The target is a DUF1476 domain-containing protein from Alphaproteobacteria, possibly a single domain of it. The site lies mainly on two helical stretches and an adjoining loop, where hydrophobic and charged side chains mingle. The binder is a nanobody, numbered sequentially along its chain rather than by an antibody scheme.

Target sequence: MSVVATMNSKRATDEVRHANDELEHFYLEAKRNKKIANWAAKKLGLDKKEYFLELISADLTSAGPKPVIDRILNDFAKAGLEISEEKVWEKLREFESEILGEMLQAQAKQTKAEMKAKEKKDKKKKKK

Starting nanobody: QVQLVETGGGLVQAGGSLRLSCAASGSLLRILAMGWFRQAPGKEREFVATIIEVLKETYYADSVKGRFTISRDNGKNMVYLQMHSLKPEDTAIYYCAAGRSFKVLSPEGYPYWGQGTQVTVSS

Predicted starting complex, target first:
């Protein structure tokens, strides 16, 4: 559910904030898993789409990021890559920060558009 | 609760084209994937195509790659399956499905299903 633009009560505002937080977390996890999988696939010399499909098909995403990271580390070891668990967690945090920045930028853009629409409505009402 | 309604099925000759549509309504929060499955008489339901909207990812069964295209209409809760170069082996009931998990290639990943639309490809 998108943010309800007509919220006027404390209770309704709290319910919108809760739903929005859940939606943001859900999308953050989805995008994070794709980015880290794509990064790992590049290191492994594998096709990004096929590797991501392999990870999501193994149902690794239900217990946070650890199972995905463990699978990536195992694949690195099998390929003889010396990439530490610390490095993989660092990349994960970098991707999460990037995604959060994109989400905040999108929020700011939406708010600006809503303010322009309200200004247009207000001008139309004040005509005459 | 999610409601899915398929349209666009019918009878077509081999080599022909059809476009299936799926309209989604209800509680669509946290729907991650929408997809198409099909079931031929006497066979198990099989994966055809899926789209993970938020990630801009699409996946296809090998048997339909290059012939079928799954897509979504922006701003609407519609998913389409454009089918080209249809073969008699494509004859089946086609189901639209919606799911909330990354288990997108199997029916277990989809708690919500439409009633299906028949596609029949004559030789």
């Amino acid at each position: 559910m998108s943010v309800v633009a007509t919220m006027n009560s404390k209770r309704a505002t709290d319910e919108v904030r809760h739903a929005n937080d859940e939606l943001e977390h859900f999308y953050l996890e989805a995008k994070r898993n794709k980015k880290i999988a794509n990064w790992a696939a590049k290191k492994l010399g594998l096709d990004k789409k096929e590797y991501f499909l392999e990870l999501i098909s193994a149902d690794l995403t239900s217990a946070g990021p650890k199972p995905v990271i463990d699978r990536i580390l195992n694949d690195f070891a099998k390929a003889g890559l010396e990439i530490s668990e610390e490095k993989v967690w660092e990349k994960l945090r970098e991707f999460e920060s990037e995604i959060l920045g994109e989400m905040l930028q999108a929020q700011a853009k939406q708010t600006k558009a809503e303010m322009k629409a309200k200004e247009k409505k207000d001008k139309k009402k004040k005509k005459k | 609760q999610v409601q899915l309604v398929e349209t666009g099925g019918g009878l077509v000759q081999a080599g022909g084209s059809l476009r299936l549509s799926c309209a989604a309504s209800g509680s669509l929060l946290r729907i991650l994937a929408m997809g198409w499955f099909r079931q031929a008489p006497g066979k198990e339901r099989e994966f055809v195509a899926t789209i993970i909207e938020v990630l801009k990812e699409t996946y296809y069964a090998d048997s339909v790659k290059g012939r079928f295209t799954i897509s979504r209409d922006n701003g609407k809760n519609m998913v389409y399956l454009q089918m080209h170069s249809l073969k008699p082996e494509d004859t089946a009931i086609y189901y639209c499905a919606a799911g909330r998990s990354f288990k997108v290639l199997s029916p277990e990943g989809y708690p919500y299903w439409g009633q299906g639309t028949q596609v029949t490809v004559s030789s």

All structures and binding changes here are computed predictions, not observations. Each round makes one or more replacements in the parent, the best nanobody so far, and compares the variant with it.

If the V54Y variant is made in round 1, does it lose grip on the target?

Prediction: Yes, its grip loosens. Val54, in the binder's CDR2 loop, rests against target Tyr27. With tyrosine there, the binder cannot be placed reliably, so it is unclear whether the ring or its polar hydroxyl is at fault. The starting design remains the parent.

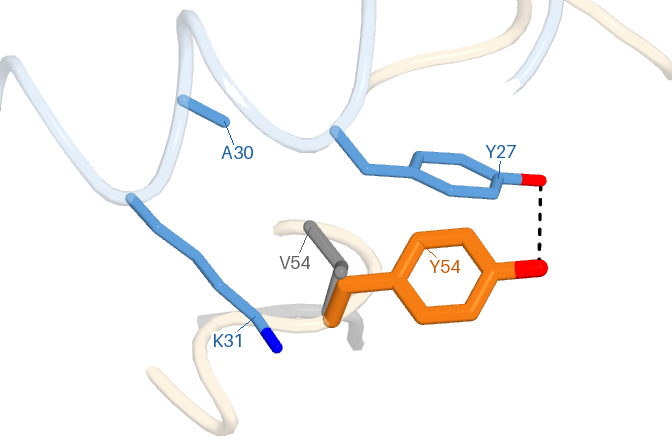
V54Y near target Tyr27, Ala30 and Lys31, with the old side chain in gray, the new one in orange and target residues in blue. Throughout, dashed lines are the polar contacts of just the one model drawn; the description keeps to bonds found in a majority of the models.

Consider F102L with K103L in round 2. Does the pair raise, lower or preserve binding?

Prediction: It raises binding, and this variant becomes the parent. In CDR3, Leu102 touches target Ala30, Ile56 and Thr61, as phenylalanine did. Leu103 still lies against target Asp59 but gives up lysine's salt bridge to it. In CDR1, binder Arg30 gains a salt bridge to target Glu22, and binder Leu32 reaches target Tyr27 and Ala30. The binder may be seating more snugly, though neither replacement can be credited alone.

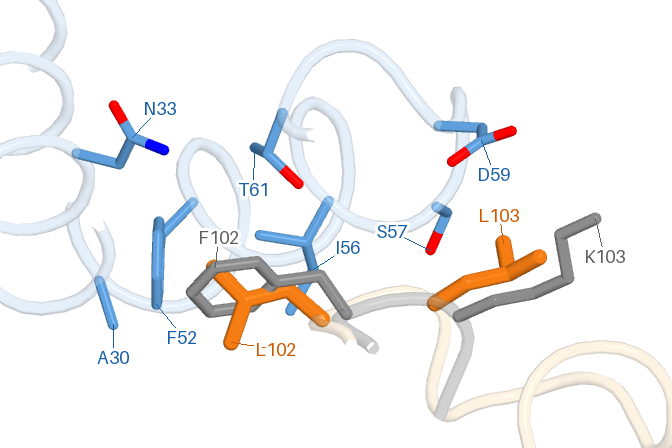
F102L and K103L near target Ala30, Ile56, Asp59 and Thr61.

With V54I and L102F in round 3, does the binder hold the target more firmly?

Prediction: No, far less firmly, and both are dropped. Ile54 keeps valine's contact with target Tyr27, and Phe102 has the same neighbors as leucine. Elsewhere, binder Glu57 gains target Phe52 but loses its salt bridge to target Lys49, while binder Leu32 loses target Tyr27 and Ala30. One or both larger side chains may nudge the loops out of position.

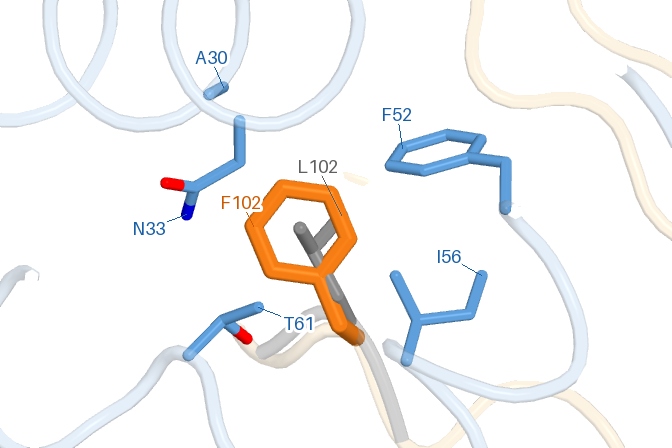
L102F near target Ala30, Ile56 and Thr61.

What is the expected binding outcome of Y59D with L102N in round 4?

Prediction: Probably greatly diminished binding, so the parent stands. Binder Tyr59, in CDR2, lies against target Lys49 and Leu53, while binder Leu102 covers target Ala30, Ile56 and Thr61. The variant has no dependable docked structure. Short polar side chains plausibly make poor covers for these largely nonpolar surfaces.

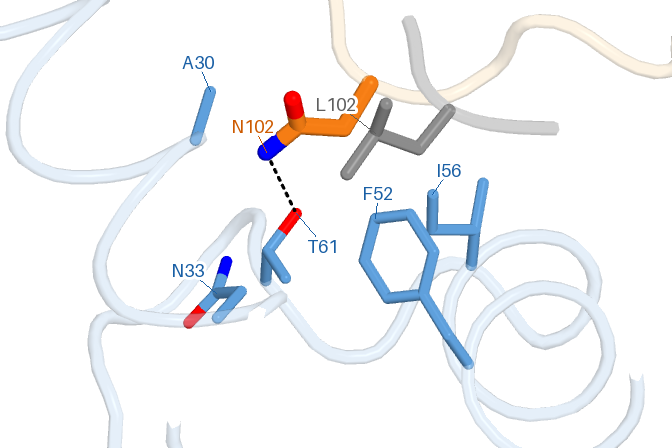
L102N near target Ala30, Ile56 and Thr61.

If Y59R and L103N are made in round 5, does the binder lose grip?

Prediction: Yes, its grip loosens sharply, and neither is kept. Arginine puts a positive charge where binder Tyr59 meets target Lys49, and asparagine replaces the leucine beside target Asp59. Charge repulsion or loss of the tyrosine ring could contribute, but the variant's position is too uncertain to tell.

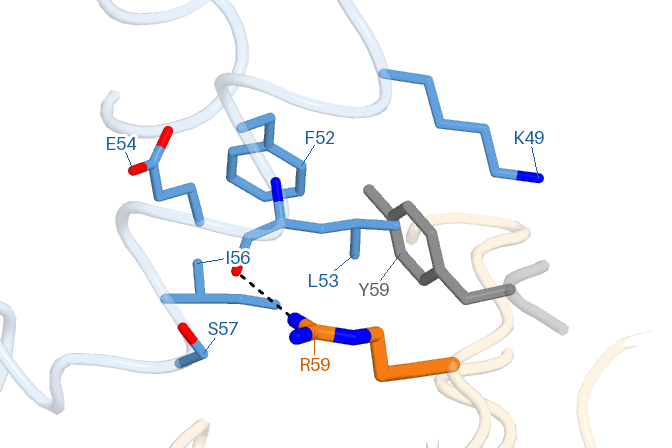
Y59R near target Lys49, Leu53 and Ile56.

Consider L55I with Y59V in round 6. Is binding raised, lowered or preserved?

Prediction: It is lowered greatly, and the parent stays. Binder Leu55, in CDR2, nestles among target Ala30, Lys31, Lys34 and Phe52, with a backbone hydrogen bond to Lys34. Isoleucine branches closer to the backbone, and valine lacks tyrosine's reach toward target Lys49 and Leu53. No reliable complex emerges, hinting that hydrophobic character alone is insufficient at one or both positions.

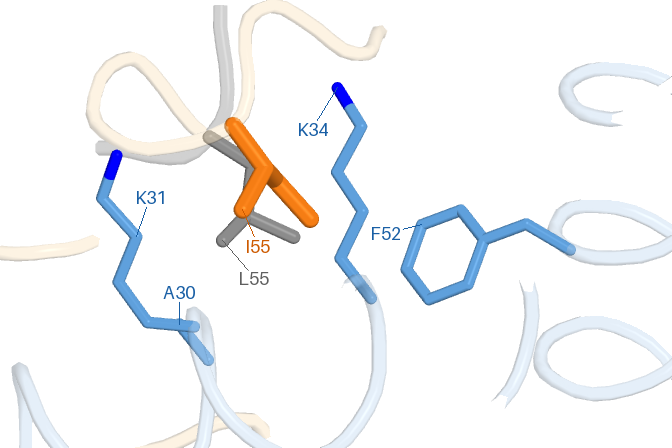
L55I among target Ala30, Lys31, Lys34 and Phe52.

With L29Y in round 7, is the target held more firmly?

Prediction: No, about as firmly as before, so leucine stays. Binder Leu29, in CDR1, only grazes target Leu23. Tyrosine forms a hydrogen bond to target Glu22, but binder Arg30 loses its salt bridge to that same glutamate. One polar interaction seems to be traded for another.

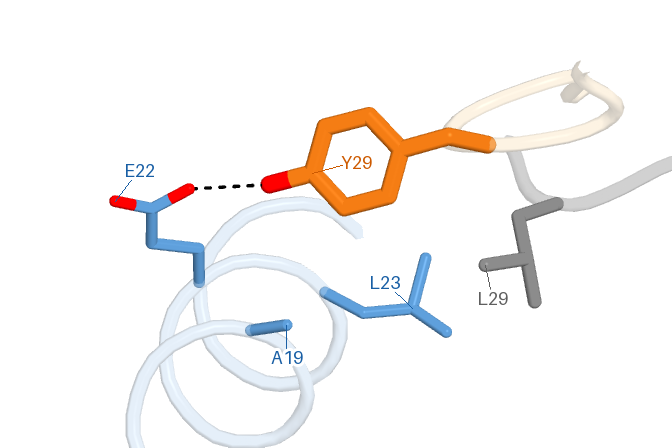
L29Y near target Ala19, Glu22 and Leu23.

What binding outcome is expected from L55F in round 8?

Prediction: Probably much weaker binding, and it is discarded. The leucine's fit among target Ala30, Lys31, Lys34 and Phe52 gives way to an uncertain binding arrangement. Because this replacement stands alone, position 55 is responsible. A broad, rigid ring may not suit the space leucine fills.

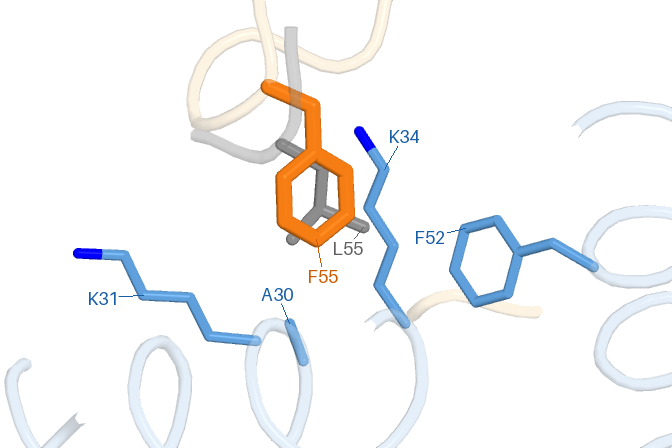
L55F among target Ala30, Lys31, Lys34 and Phe52.

If round 9 makes L55R and L103A, does the binder lose grip?

Prediction: Yes, by a wide margin, leaving the parent in place. Arginine brings positive charge to leucine's spot beside target Lys31 and Lys34, while alanine removes most of the side chain that touches target Asp59. Repulsion and lost contact are both plausible, but there is no trustworthy complex to distinguish them.

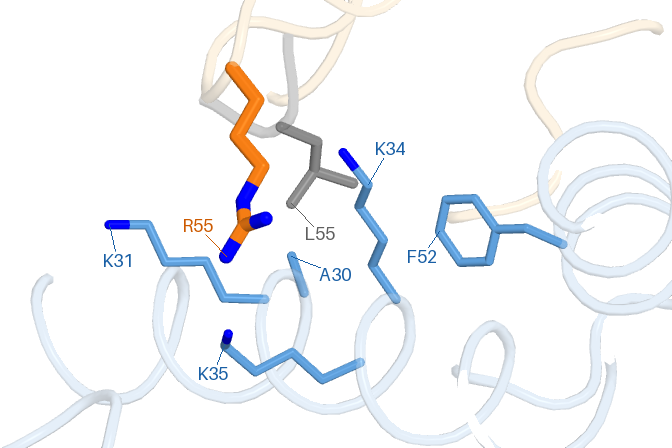
L55R, with the variant laid onto the earlier design's pose, near target Lys31, Lys34 and Phe52.

Consider L105T with P107A in round 10. Do they raise, lower or preserve binding?

Prediction: They raise it, and both pass into the new parent. In CDR3, Leu105 rests on target Leu53, whereas the smaller threonine only brushes target Leu53 and Ser57. Position 107 makes no consistent target contact as either proline or alanine. The contacts do not explain the gain, although removing proline's backbone constraint might let the loop settle differently.

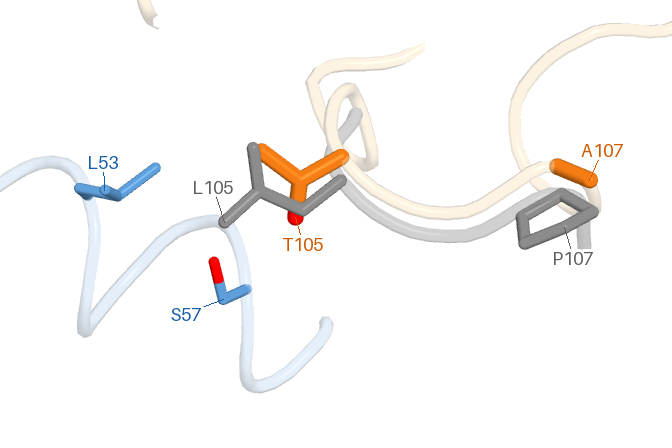
L105T and P107A, with target Leu53 and Ser57.

With E57N and L102I in round 11, does the binder hold on more firmly?

Prediction: No, much less firmly, and neither is retained. Binder Glu57, in CDR2, forms salt bridges with target Lys34 and Lys49, which neutral asparagine cannot reproduce. Isoleucine also reshapes the side chain facing target Ala30, Ile56 and Thr61. The variant's placement is unresolved, so the lost charge is a likely but unproven cause.

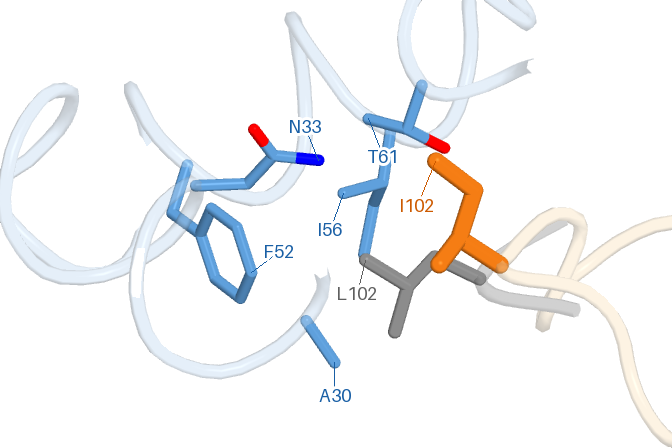
L102I, with the variant laid onto the earlier design's pose, near target Ala30, Ile56 and Thr61.

What is the expected binding outcome of L29A with Y59I in round 12?

Prediction: Probably a steep decline, so the parent is unchanged. Binder Leu29 makes only a glancing contact with target Leu23, while binder Tyr59 now spans target Lys49, Leu53 and Ile56. The variant finds no convincing position. Losing the ring's broad face seems the greater sacrifice, though alanine may contribute.

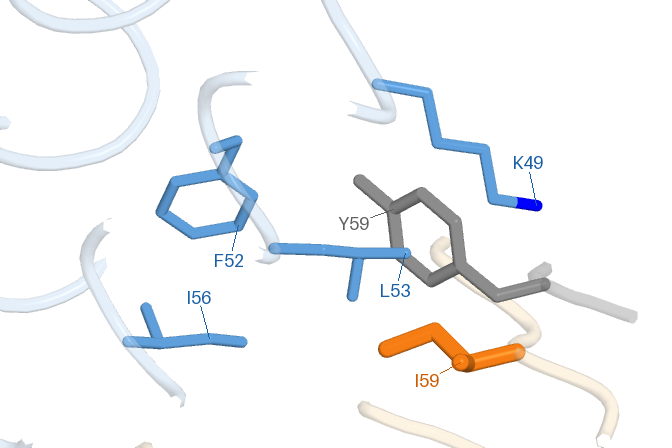
Y59I near target Lys49, Leu53 and Ile56.

If L32Q and L55Y are made in round 13, does the binder lose grip?

Prediction: Yes, its grip loosens severely, and both are set aside. Polar glutamine replaces a CDR1 leucine lying against target Phe26, Tyr27 and Ala30. Tyrosine brings a ring into the space by target Lys34 and Phe52, as phenylalanine did in round 8. Either could disrupt the fit, and the model offers no firm arrangement to inspect.

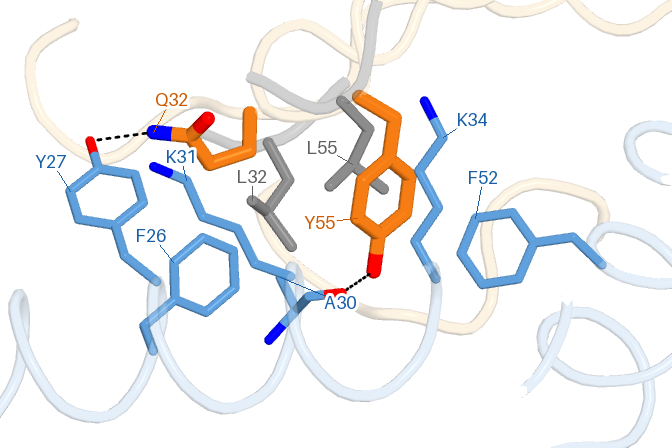
L55Y and L32Q near target Phe26, Tyr27, Ala30, Lys34 and Phe52.

Consider L55F in round 14, now on the parent carrying Thr105 and Ala107. Does it raise, lower or preserve binding?

Prediction: It lowers binding greatly and is again discarded. Phenylalanine keeps leucine's neighbors, target Ala30, Lys31, Lys34 and Phe52, but the backbone hydrogen bond to Lys34 disappears. Binder Glu57 also loses its salt bridge to target Lys49, and binder Leu103 its contact with target Ser57. The ring appears to fit only at the cost of surrounding interactions.

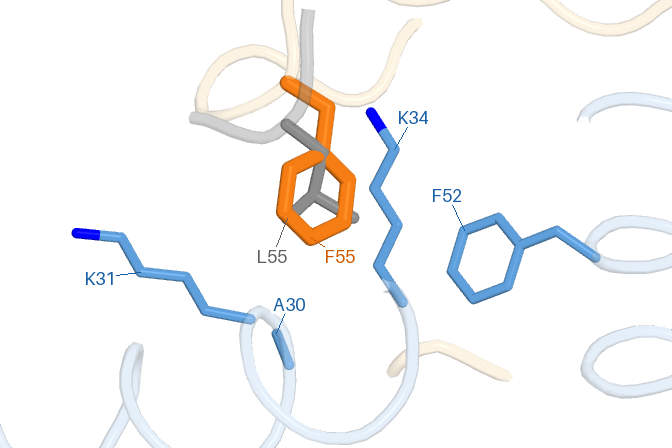
L55F among target Ala30, Lys31, Lys34 and Phe52.

With Y59L and L103W in round 15, is the target held more firmly?

Prediction: No, far less firmly, so the parent carries on. Leucine removes the ring lying across target Lys49, Leu53 and Ile56, and tryptophan adds considerable bulk beside target Ser57 and Asp59. No dependable binding mode results. Lost coverage, crowding or both could be responsible.

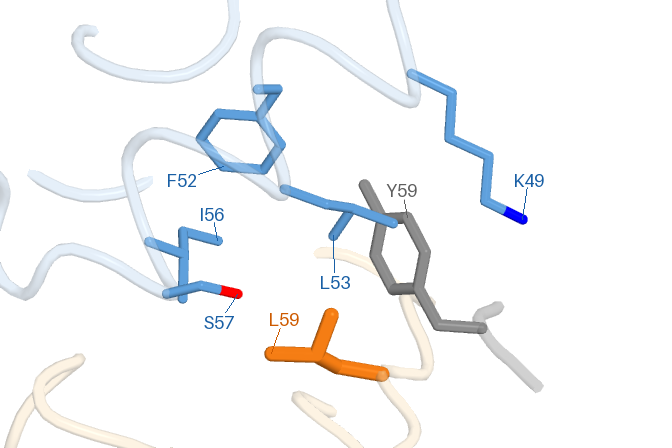
Y59L near target Lys49, Leu53 and Ile56.

What is the expected binding outcome of V54F in round 16?

Prediction: Probably improved binding, making this the parent. Valine touches only target Tyr27, while phenylalanine also reaches target Phe26 and Ala30. Binder Leu32 cedes target Tyr27 and Ala30, and binder Arg30 leaves target Phe26. Meanwhile, binder Glu57, Leu102 and Thr105 settle against target Phe52, Phe26 and Leu53, respectively. A nonpolar ring seems to suit this aromatic patch. Tyrosine's setback in round 1 may therefore reflect its hydroxyl, although the parent also differed.

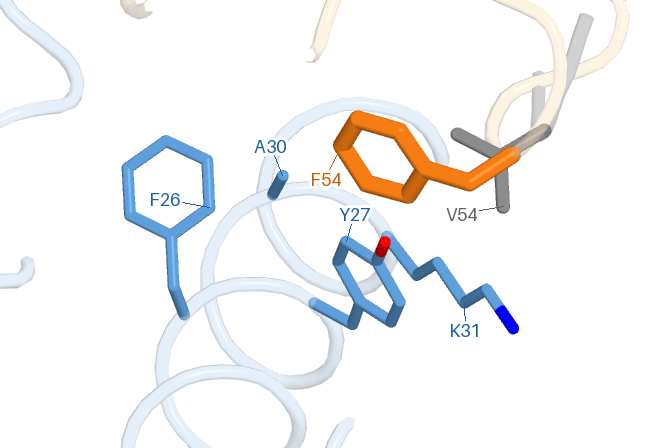
V54F near target Phe26, Tyr27, Ala30 and Lys31.

If round 17 makes E57D and Y59I, does the binder lose grip?

Prediction: Yes, its grip loosens drastically, and neither is adopted. Aspartate keeps glutamate's charge but is a carbon shorter, so it may struggle to bridge target Lys34 and Lys49. Isoleucine again removes the ring from target Lys49 and Leu53. With the docking uncertain, the effects cannot be separated.

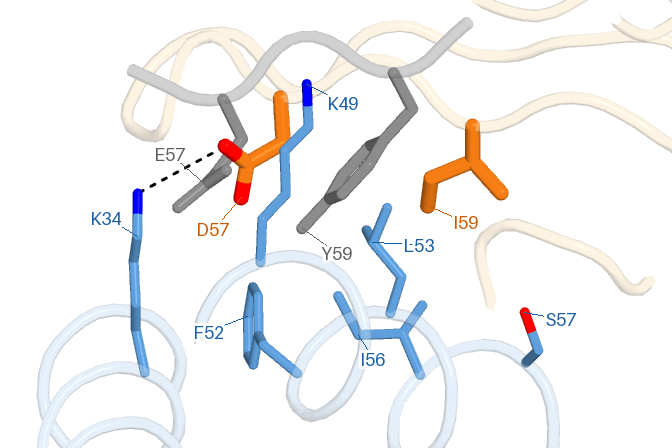
E57D and Y59I near target Lys34, Lys49, Phe52 and Leu53.

Consider T105I with P111D in round 18. Is binding raised, lowered or preserved?

Prediction: It is roughly preserved, and the parent is kept. Isoleucine leans on target Leu53 just as threonine does, and CDR3 position 111 has no lasting target contact before or after. Extra hydrophobic surface at 105 brings no evident benefit in this pairing.

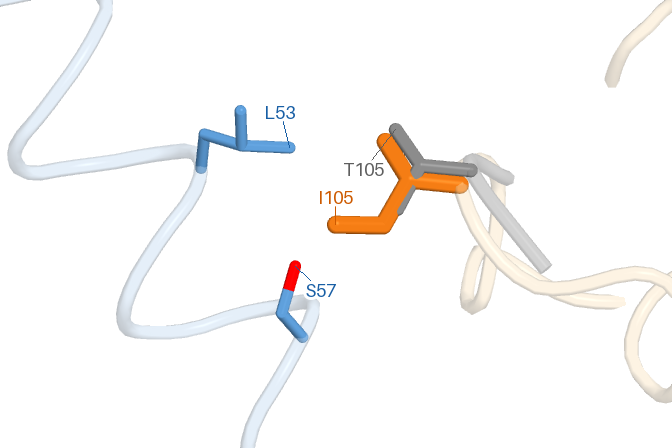
T105I near target Leu53 and Ser57.

The best design overall comes from round 16 and carries V54F, F102L, K103L, L105T and P107A. It is predicted to bind far better than the start, with a confidently modelled interface.

Final nanobody: QVQLVETGGGLVQAGGSLRLSCAASGSLLRILAMGWFRQAPGKEREFVATIIEFLKETYYADSVKGRFTISRDNGKNMVYLQMHSLKPEDTAIYYCAAGRSLLVTSAEGYPYWGQGTQVTVSS

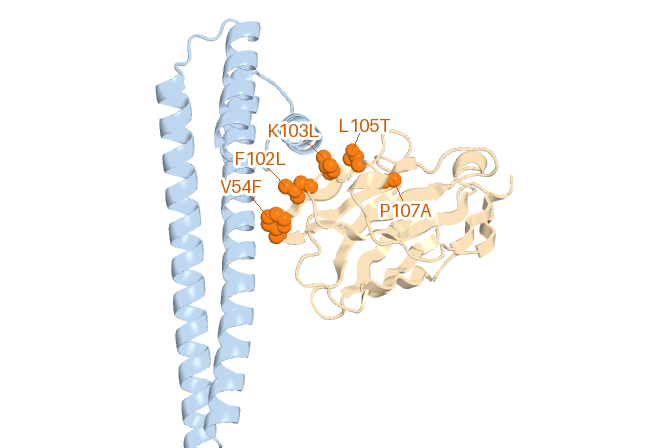
The whole final complex, with the target in pale blue, the binder in pale orange and side chains that differ from the start as orange spheres.

For this target, the predictions favor a closely fitted CDR2. Binder position 54 suits phenylalanine, spread over target Phe26, Tyr27 and Ala30. Position 55 suits leucine, against target Ala30, Lys31 and Phe52, with its backbone bonded to Lys34. Glutamate at 57 bridges target Lys34 and Lys49, the backbone of binder Thr58 bonds to Lys49, and tyrosine at 59 covers Lys49 and Leu53. Every variant altering 57 or 59 fares far worse, though always alongside another replacement.

Around this core, the predictions favor medium-sized hydrophobic side chains: binder Leu32 on target Phe26, Leu102 on target Phe26 and Ile56, and Leu103 by target Ser57. Binder Arg30 supplies a salt bridge to target Glu22, while positions 29 and 105 appear more tolerant. The clearest things to avoid are phenylalanine at 55 and, on the starting design, tyrosine at 54. Paired replacements also caution against shortening or neutralizing Glu57, removing the ring at 59, or making 32 and 102 polar.